# Designing a minibinder against a Bacteroidales thioredoxin

The binder covered a patch of thiol reductase thioredoxin from Bacteroidales where the last helix lies beside a pair of strands. Methionines and a proline made up the greasy middle of this surface, with lysines, glutamates and an arginine around its rim.

Target sequence: MESSIKFTPESWEHFVTQNDAVLLYLYNTGCDICNTLRPKVKALVEQKFPKIKLVIINATDNLEFAAQIRMLSVPGIILYMEGKEMFRANGLIALSDFELKIRRPYEMMFE

Starting binder, 72 residues: SNEEFDDPLFRFFKVMAKNKKRIRKMIRVAKRQLKKASPDEVEFREELKIGIEYLEQKLKEFEENGGDDDDQ

Structure prediction before any mutation:
């Protein structure tokens, strides 16, 4: 899902509850680091974790949502499983570390 | 409950411990993973053992409350 989607806290809670695993990537307009990281996050999900639903949200267009989830620094990445937040990172994201954190829960959930 | 820190696998077990059906399924999955795991995966094997103990305790708590036997 791309940046055109608008979520409220309630519609987001519903969305993550309706999907087994959701990875949220949060950016805002003009964030060069976000633009560099975005294709790497896409590749990670496609190549290693294809059963995770990737959702990409523009925080500039979703200010109340970003504030509610307390993600005030971009880029932001959050894994949800079974409607609950598993872990998150923001700012300087070590994507390889995040990958290691996803791997075992993913295997448990989808194997 | 000692859920501390960012242990990803332990966090996962806590998330999955919502009802008896999911707990029972996850105990089966975790035991299968423990049998498959290489002896070299010391940390993963230990996390699985701790997770199974946690899930079994949670299952006992659900059964002691009698909720599922009377709920429906």
């Amino acid at each position: 899902m791309e940046s055109s989607i608008k979520f409220t806290p309630e519609s987001w809670e519903h969305f993550v509850t309706q999907n087994d695993a959701v990875l949220l990537y949060l950016y805002n307009t003009g964030c060069d680091i976000c633009n560099t990281l975005r294709p790497k996050v896409k590749a990670l999900v496609e190549q290693k974790f294809p059963k995770i639903k990737l959702v990409i949200i523009n925080a500039t267009d979703n200010l109340e949502f970003a504030a509610q989830i307390r993600m005030l620094s971009v880029p932001g990445i959050i894994l949800y499983m079974e409607g609950k937040e598993m872990f998150r990172a923001n700012g300087l994201i070590a994507l390889s570390d995040f990958e290691l954190k996803i791997r075992r829960p993913y295997e448990m959930m989808f194997e | 409950s000692n859920e501390e820190f960012d242990d990803p696998l332990f966090r996962f077990f806590k998330v999955m411990a919502k009802n008896k059906k999911r707990i029972r399924k996850m105990i089966r999955v975790a035991k299968r993973q423990l049998k498959k795991a290489s002896p070299d995966e010391v940390e993963f094997r230990e996390e699985l053992k701790i997770g199974i103990e946690y899930l079994e305790q949670k299952l006992k708590e659900f059964e002691e409350n009698g909720g599922d036997d009377d709920d429906q």

Every structure and binding effect here was predicted from computer-built models of the interface, and none was measured.

At the start, the binder's first helix lay across the patch, with F12 among the target's methionines, while its second and third helices approached target M108. Two salt bridges sat at the rim, from binder R22 to target E82 and from binder E41 to target R104. A script chose the edits, making each variant from the best design so far. Edited residues always belong to the binder, and any residue numbered above 72 belongs to the target.

1. P8S/R32K/L48S changed one residue in each helix. P8 had rested on target K101, R32 had grazed E111, and L48 had leaned on M108. The prediction against this target was unfavorable. S8 still reached K101, but K32 and S48 made no lasting contact, and binder F12 lost M86 while F44 picked up M108. Replacing leucine with a small polar serine probably left that methionine less well covered.

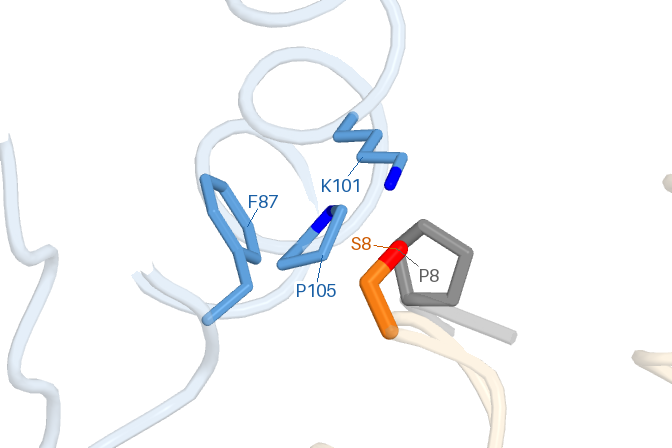
P8S with target F87, K101 and P105, showing the old side chain in gray, the new one in orange and target residues in blue. The close-ups each come from a single predicted structure, whose polar contacts are dashed; the discussion ignores those that don't recur across predictions.

2. R11M/A30L replaced a first-helix arginine that touched target M86 and hydrogen-bonded to the E85 backbone, plus a second-helix alanine that skimmed M108. The variant was predicted to perform about like the starting design, which was retained. It bound in a different modelled pose, with L30 against target L63 and M11 making no stable contact, so the tie said little about the original site.

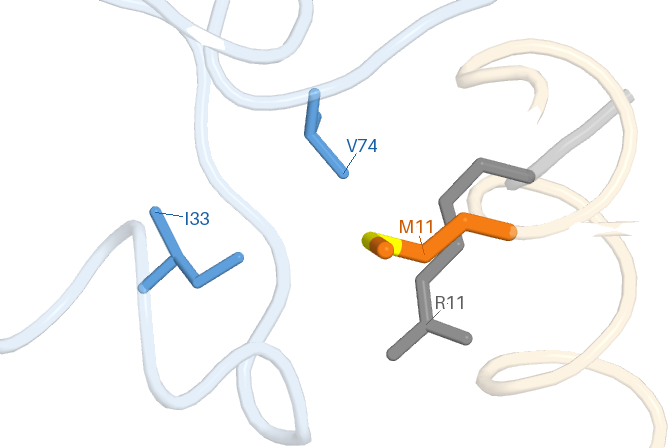
R11M with target I33 and V74, the old binder overlaid on the new pose.

3. K36R/L48G altered a second-helix lysine with no regular partner and the leucine on target M108. Predicted affinity went down. Neither new residue engaged the target, and binder K18 lost its hydrogen bond to the E82 backbone. New contacts from binder L9 to P105, and from A30 and F44 to M108, did not compensate. Glycine removes the side chain and tends to loosen a helix, making L48G the likelier cause.

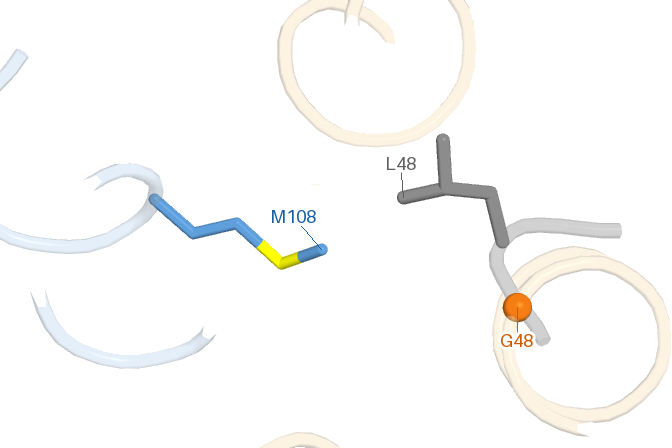
L48G with target M108.

4. In F12I/V15M/E41Q, the old F12 had nestled among target M81, M86, P105, M108 and M109, V15 had touched K84 and M86, and E41, in a loop, had paired with R104. The consequence was greatly weakened predicted binding, with no reliable placement of the binder. Isoleucine may not fill the space of a broad aromatic ring, though the three edits could not be separated.

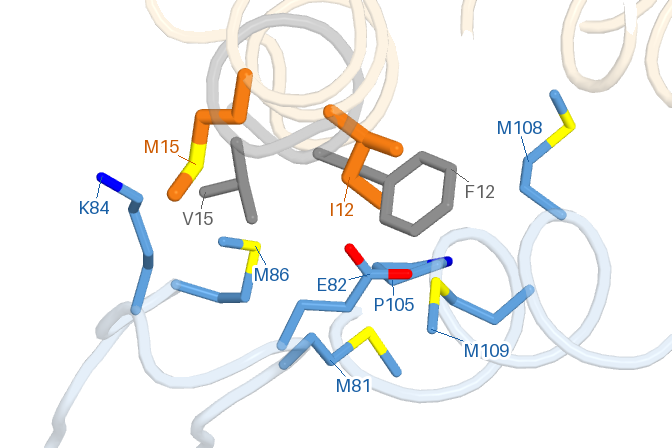
F12I/V15M with target M81, E82, K84, M86, P105, M108 and M109.

5. F12M/F44L/L48F exchanged the same central ring and two third-helix residues, F44 on target R104 and L48 on M108. The computed effect was strongly unfavorable, and no convincing complex emerged. All three replacements were still hydrophobic, which suggests that this surface was sensitive to shape as well as greasiness.

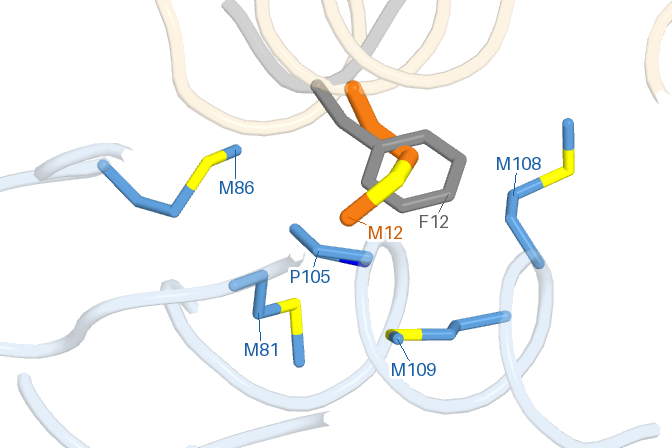
F12M with target M81, M86, P105, M108 and M109.

6. R22Q/V29I/R32Q ran along the second helix, where R22 had bridged to target E82, V29 had met M108, and R32 had brushed E111. The variant was predicted to fall far short of the best design so far. Its position was too uncertain to read contacts from. Losing two positive charges near target glutamates may have hurt, as might extra bulk beside M108.

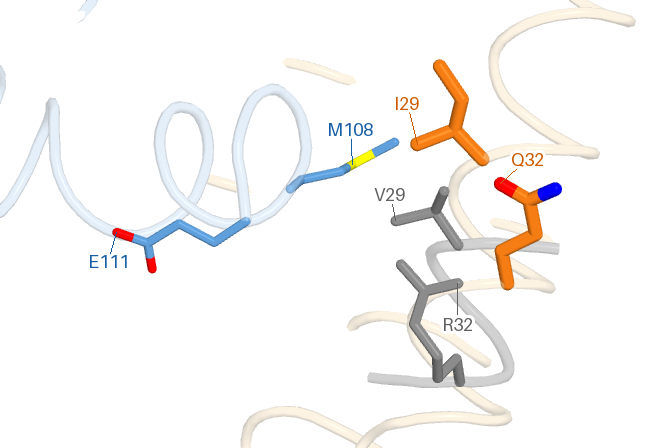
V29I/R32Q with target M108 and E111.

7. P8E/R11H/A30R replaced the proline on target K101, the arginine at E85 and M86, and the alanine just within reach of M108. Predicted affinity dropped sharply, and the binding geometry was left in doubt. A long, charged arginine might fit poorly where alanine had been, but either first-helix edit could also have been responsible.

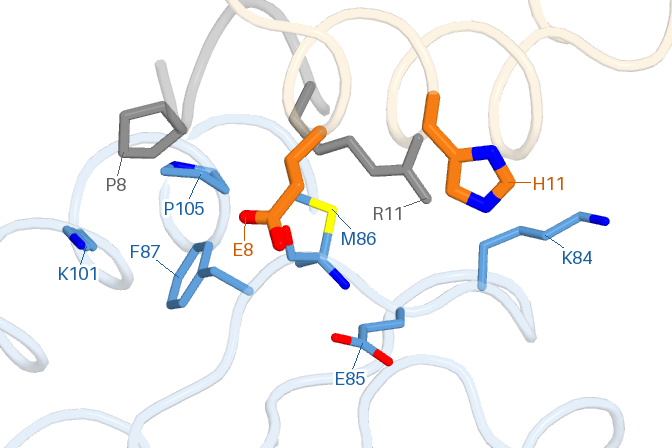
P8E/R11H overlaid on the earlier design's pose, with target K84, E85, M86, F87, K101 and P105.

8. R11S/Q33M/F44I changed the arginine bonded to the target's E85 backbone, a second-helix glutamine on M108, and the ring against R104. The result was much weaker computed binding, without a trustworthy pose. Serine lacks arginine's reach, methionine lacks glutamine's polar tip, and isoleucine has no flat face to lay against R104, so each could have contributed.

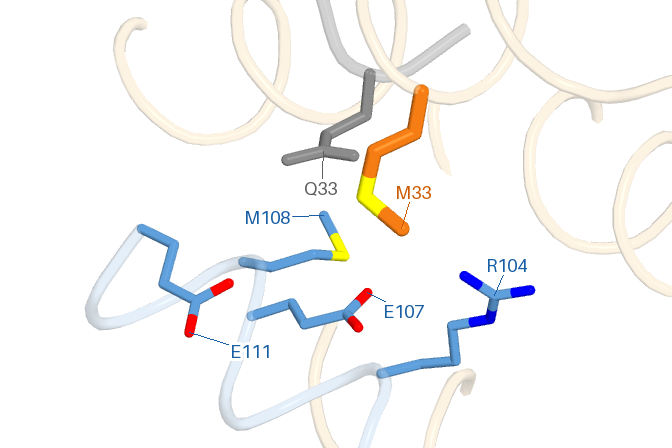
Q33M with target R104, E107, M108 and E111.

9. K18L/Q33I made two polar positions hydrophobic. K18, in a loop, had touched target K84 and hydrogen-bonded to the E82 backbone, while Q33 had lain against M108. The prediction was highly unfavorable and offered no dependable arrangement of the two proteins. Both positions bordered the charged rim, where side chains unable to hydrogen-bond may have given up more than they gained.

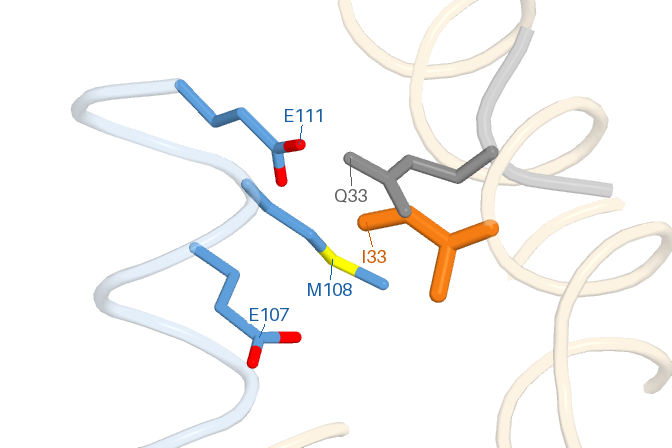
Q33I with target E107, M108 and E111.

10. R11M/E41R removed the arginine at target E85 and M86 and reversed the charge facing R104. The modelled binder underperformed the best design so far. M11 only grazed M86, and R41 formed a salt bridge with E107 instead. Binder R22 took over from K18 in bonding to the E82 backbone, P8 reached P105, and M16 reached K84. These gains apparently did not offset the lost contacts.

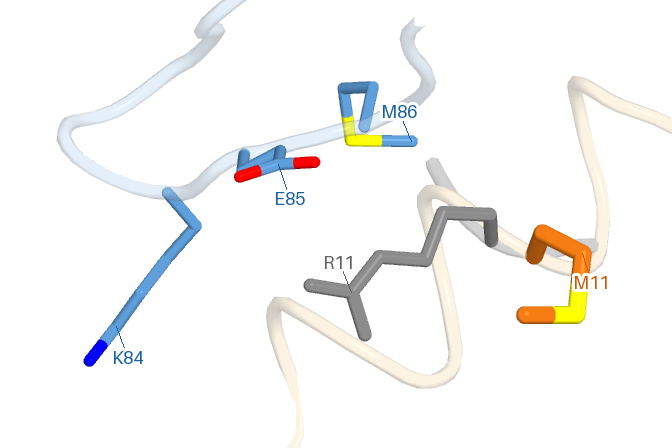
R11M with target K84, E85 and M86.

11. V15H/M26Y/E43D changed the valine on target K84 and M86, a second-helix methionine on M108, and a third-helix glutamate with no regular target contact. Predicted affinity went up, and this became the best design so far. H15 kept valine's partners, while Y26 touched M108, M109 and E82 and hydrogen-bonded to the last. Binder K25 gained a salt bridge to E82 and F44 reached M108, although R11 and K18 lost their original backbone bonds. Tyrosine plausibly suited this boundary, offering a ring to the methionines and a hydroxyl to the rim, but it was not tested alone.

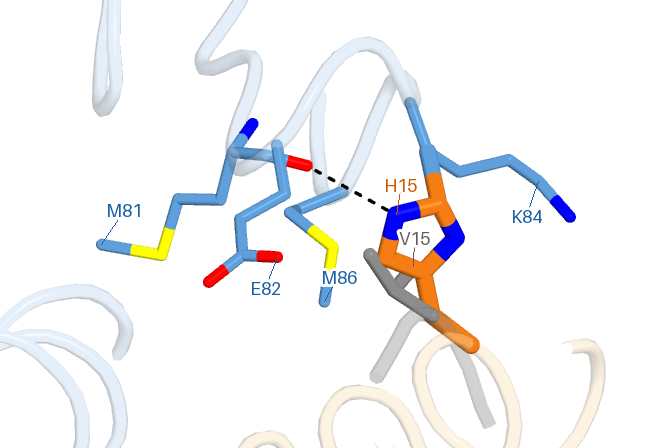
V15H with target M81, E82, K84 and M86.

12. E3H/P8V/R11A was made on that new design, where E3 sat in a loop without a partner, P8 touched target F87 and K101, and R11 touched F87 and bonded to the M86 backbone. The consequence was weaker predicted binding. H3 stayed free and V8 kept both contacts, but A11 scarcely reached M86. Binder L9 lost M108, and R22 and K25 each lost an interaction with E82. Shortening the arginine may have loosened the hold on the target's strand.

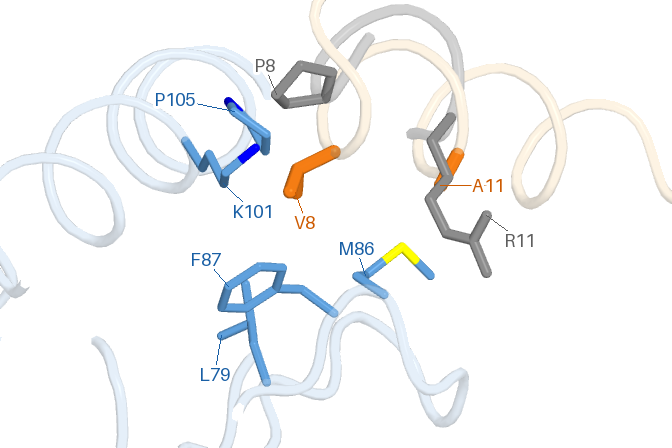
P8V/R11A with target L79, M86, F87, K101 and P105.

13. P8V/Y26F/V29K altered the proline on target F87 and K101, the tyrosine spanning E82, M108 and M109, and the valine on M108. The computed effect was unfavorable. V8 kept its partners, and K29 added a hydrogen bond to the M108 backbone, but F26 touched only M108 and binder K25 lost its bridge to E82. This fitted the idea that tyrosine's hydroxyl helped organize the contacts around E82.

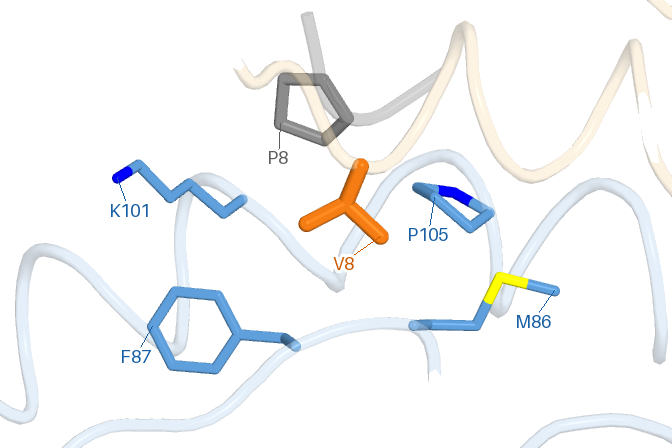
P8V with target M86, F87, K101 and P105.

14. E3Y/P8E/F44Y changed the free loop glutamate, the proline on target F87 and K101, and the phenylalanine on R104 and M108. The variant was predicted to trail the best design so far by a wide margin. Y3 found no partner, E8 kept proline's contacts, and Y44 held R104 but lost M108. So small a change in contacts did not explain so large a drop.

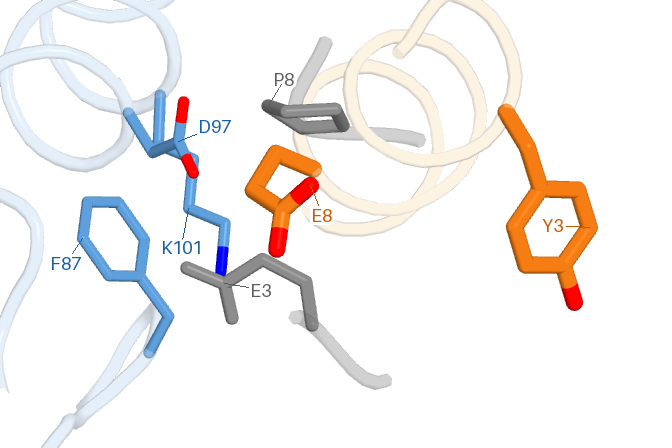
P8E/E3Y with target F87, D97 and K101.

15. E3Q/M16I replaced the same unengaged glutamate and a first-helix methionine lying against target E82. Predicted affinity fell. Q3 remained unengaged and I16 still touched E82, while binder F44 lost M108. Branched isoleucine may have fitted less easily than flexible methionine, but the contacts gave little evidence either way.

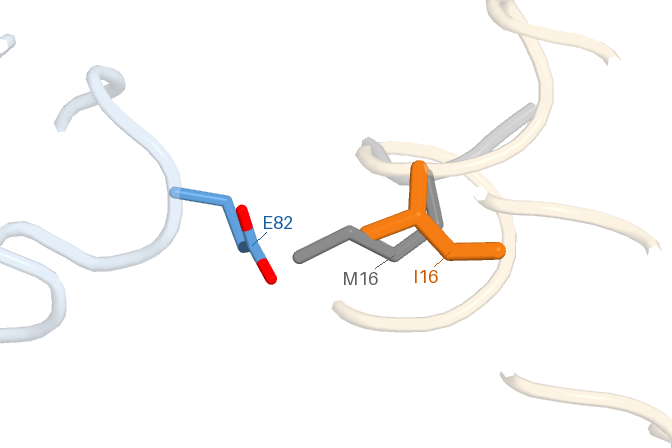
M16I with target E82.

16. Q33T/E41A shortened the glutamine on target M108 and the glutamate paired with R104. Modelled binding was greatly weakened as a result, and no pose could be trusted. Threonine is short, branched and less comfortable in a helix, so it may have served poorly at position 33, though the loss of the salt bridge came with it.

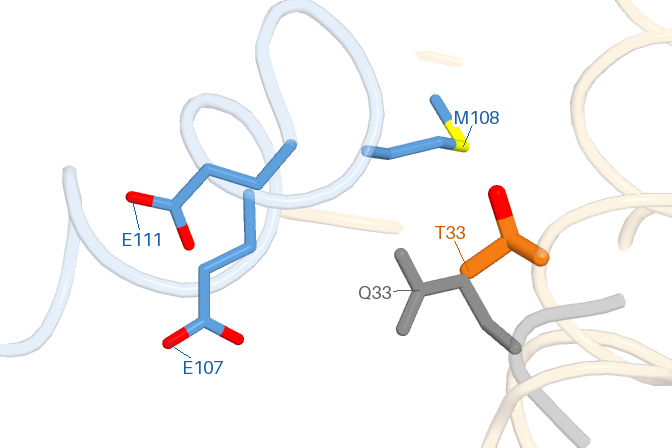
Q33T with target E107, M108 and E111.

17. Q33K/E41Q changed the same two residues, the partners of target M108 and R104. The prediction was favorable, and both edits were carried forward. K33 stayed against M108 and added hydrogen bonds to the backbones of E107 and E111. Q41 only brushed R104, and binder F44 lost M108. Lysine can lay its carbon chain along a methionine while its amine reaches exposed carbonyls at a helix's end, which probably outweighed the missing salt bridge.

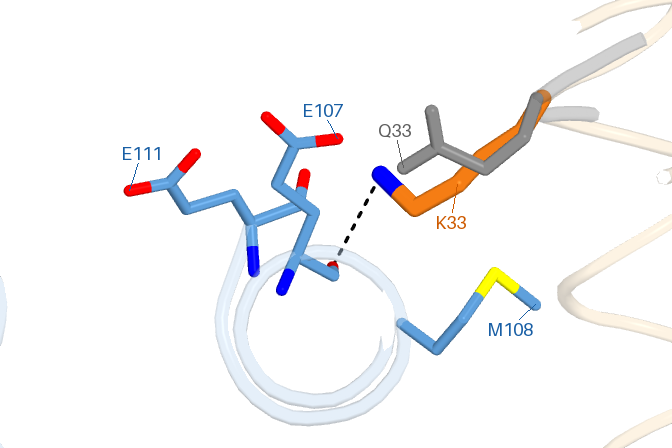
Q33K with target E107, M108 and E111.

18. K18G/R22L/E47D replaced the arginine salt-bridged to target E82, along with a loop lysine and a third-helix glutamate that had no stable target contacts in this design. The variant was predicted to outperform the best design so far and took its place. L22 lay against E82, binder Y26 gained packing there, and G18 and D47 stayed off the target. With binder K25 available to pair with E82, the arginine may have been redundant, and glycine may have eased the turn between helices.

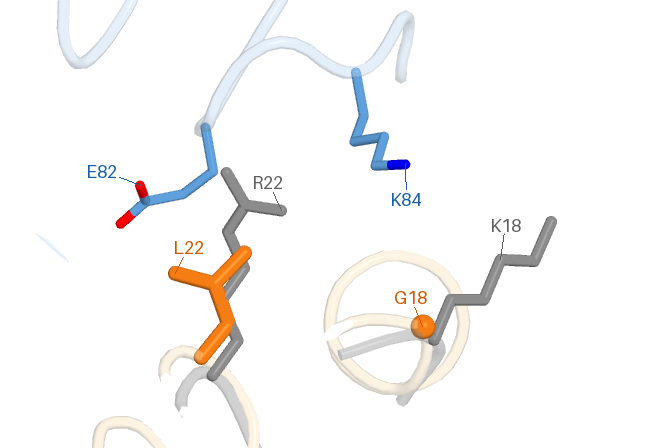
R22L/K18G with target E82 and K84.

19. F12L/Y26R/L48Y changed three residues on target M108. F12 had also touched M81, P105 and M109, and Y26 had also reached E82 and M109. The consequence was weaker predicted binding. L12 kept the ring's partners and added M86, and Y48 stayed on M108. R26 formed a salt bridge with E82 but left the methionines, while binder H15 shifted from M86 to E82, and M16 and L22 lost E82. An exposed charge pair was probably a poor trade for aromatic packing.

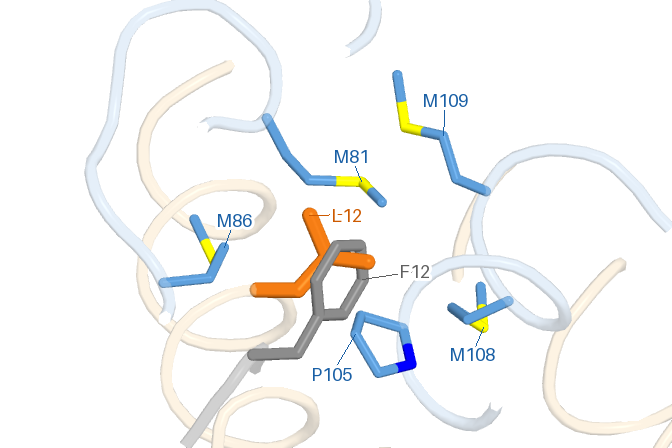
F12L with target M81, M86, P105, M108 and M109.

The best design overall was variant 18, carrying V15H/K18G/R22L/M26Y/Q33K/E41Q/E43D/E47D. Its predicted binding was far better than that of the start, and its interface was modelled with confidence.

Final sequence: SNEEFDDPLFRFFKHMAGNKKLIRKYIRVAKRKLKKASPDQVDFREDLKIGIEYLEQKLKEFEENGGDDDDQ

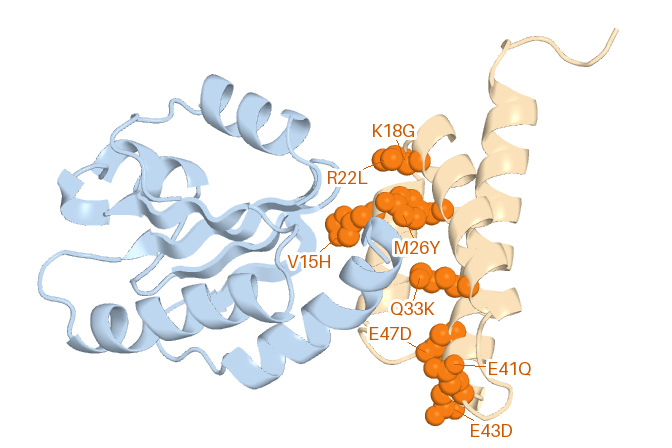
The final complex, with the target in pale blue, the binder in pale orange and side chains that differ from the start as orange spheres.

On this target, the predictions favored a close hydrophobic fit around M108 and its neighbors. Binder F12 sat at the center, supported by L9, F13, V29 and L48, with F44 against target R104. Where that patch met the rim, they favored side chains that could both pack and hydrogen-bond: tyrosine at binder position 26, reaching target E82 alongside binder K25, and lysine at 33, reaching the backbone at the end of the target's helix. The starting salt bridges from binder positions 22 and 41 were dispensable in the improved designs.

The predictions argued against replacing F12 or F44, shrinking or enlarging L48, giving up P8 or R11, and putting branched threonine or isoleucine at position 33. Because every variant combined edits, these were patterns across variants, and no single edit's effect was established. Together they favored keeping the target's methionines covered and adding polar contacts at the edge without sacrificing that cover.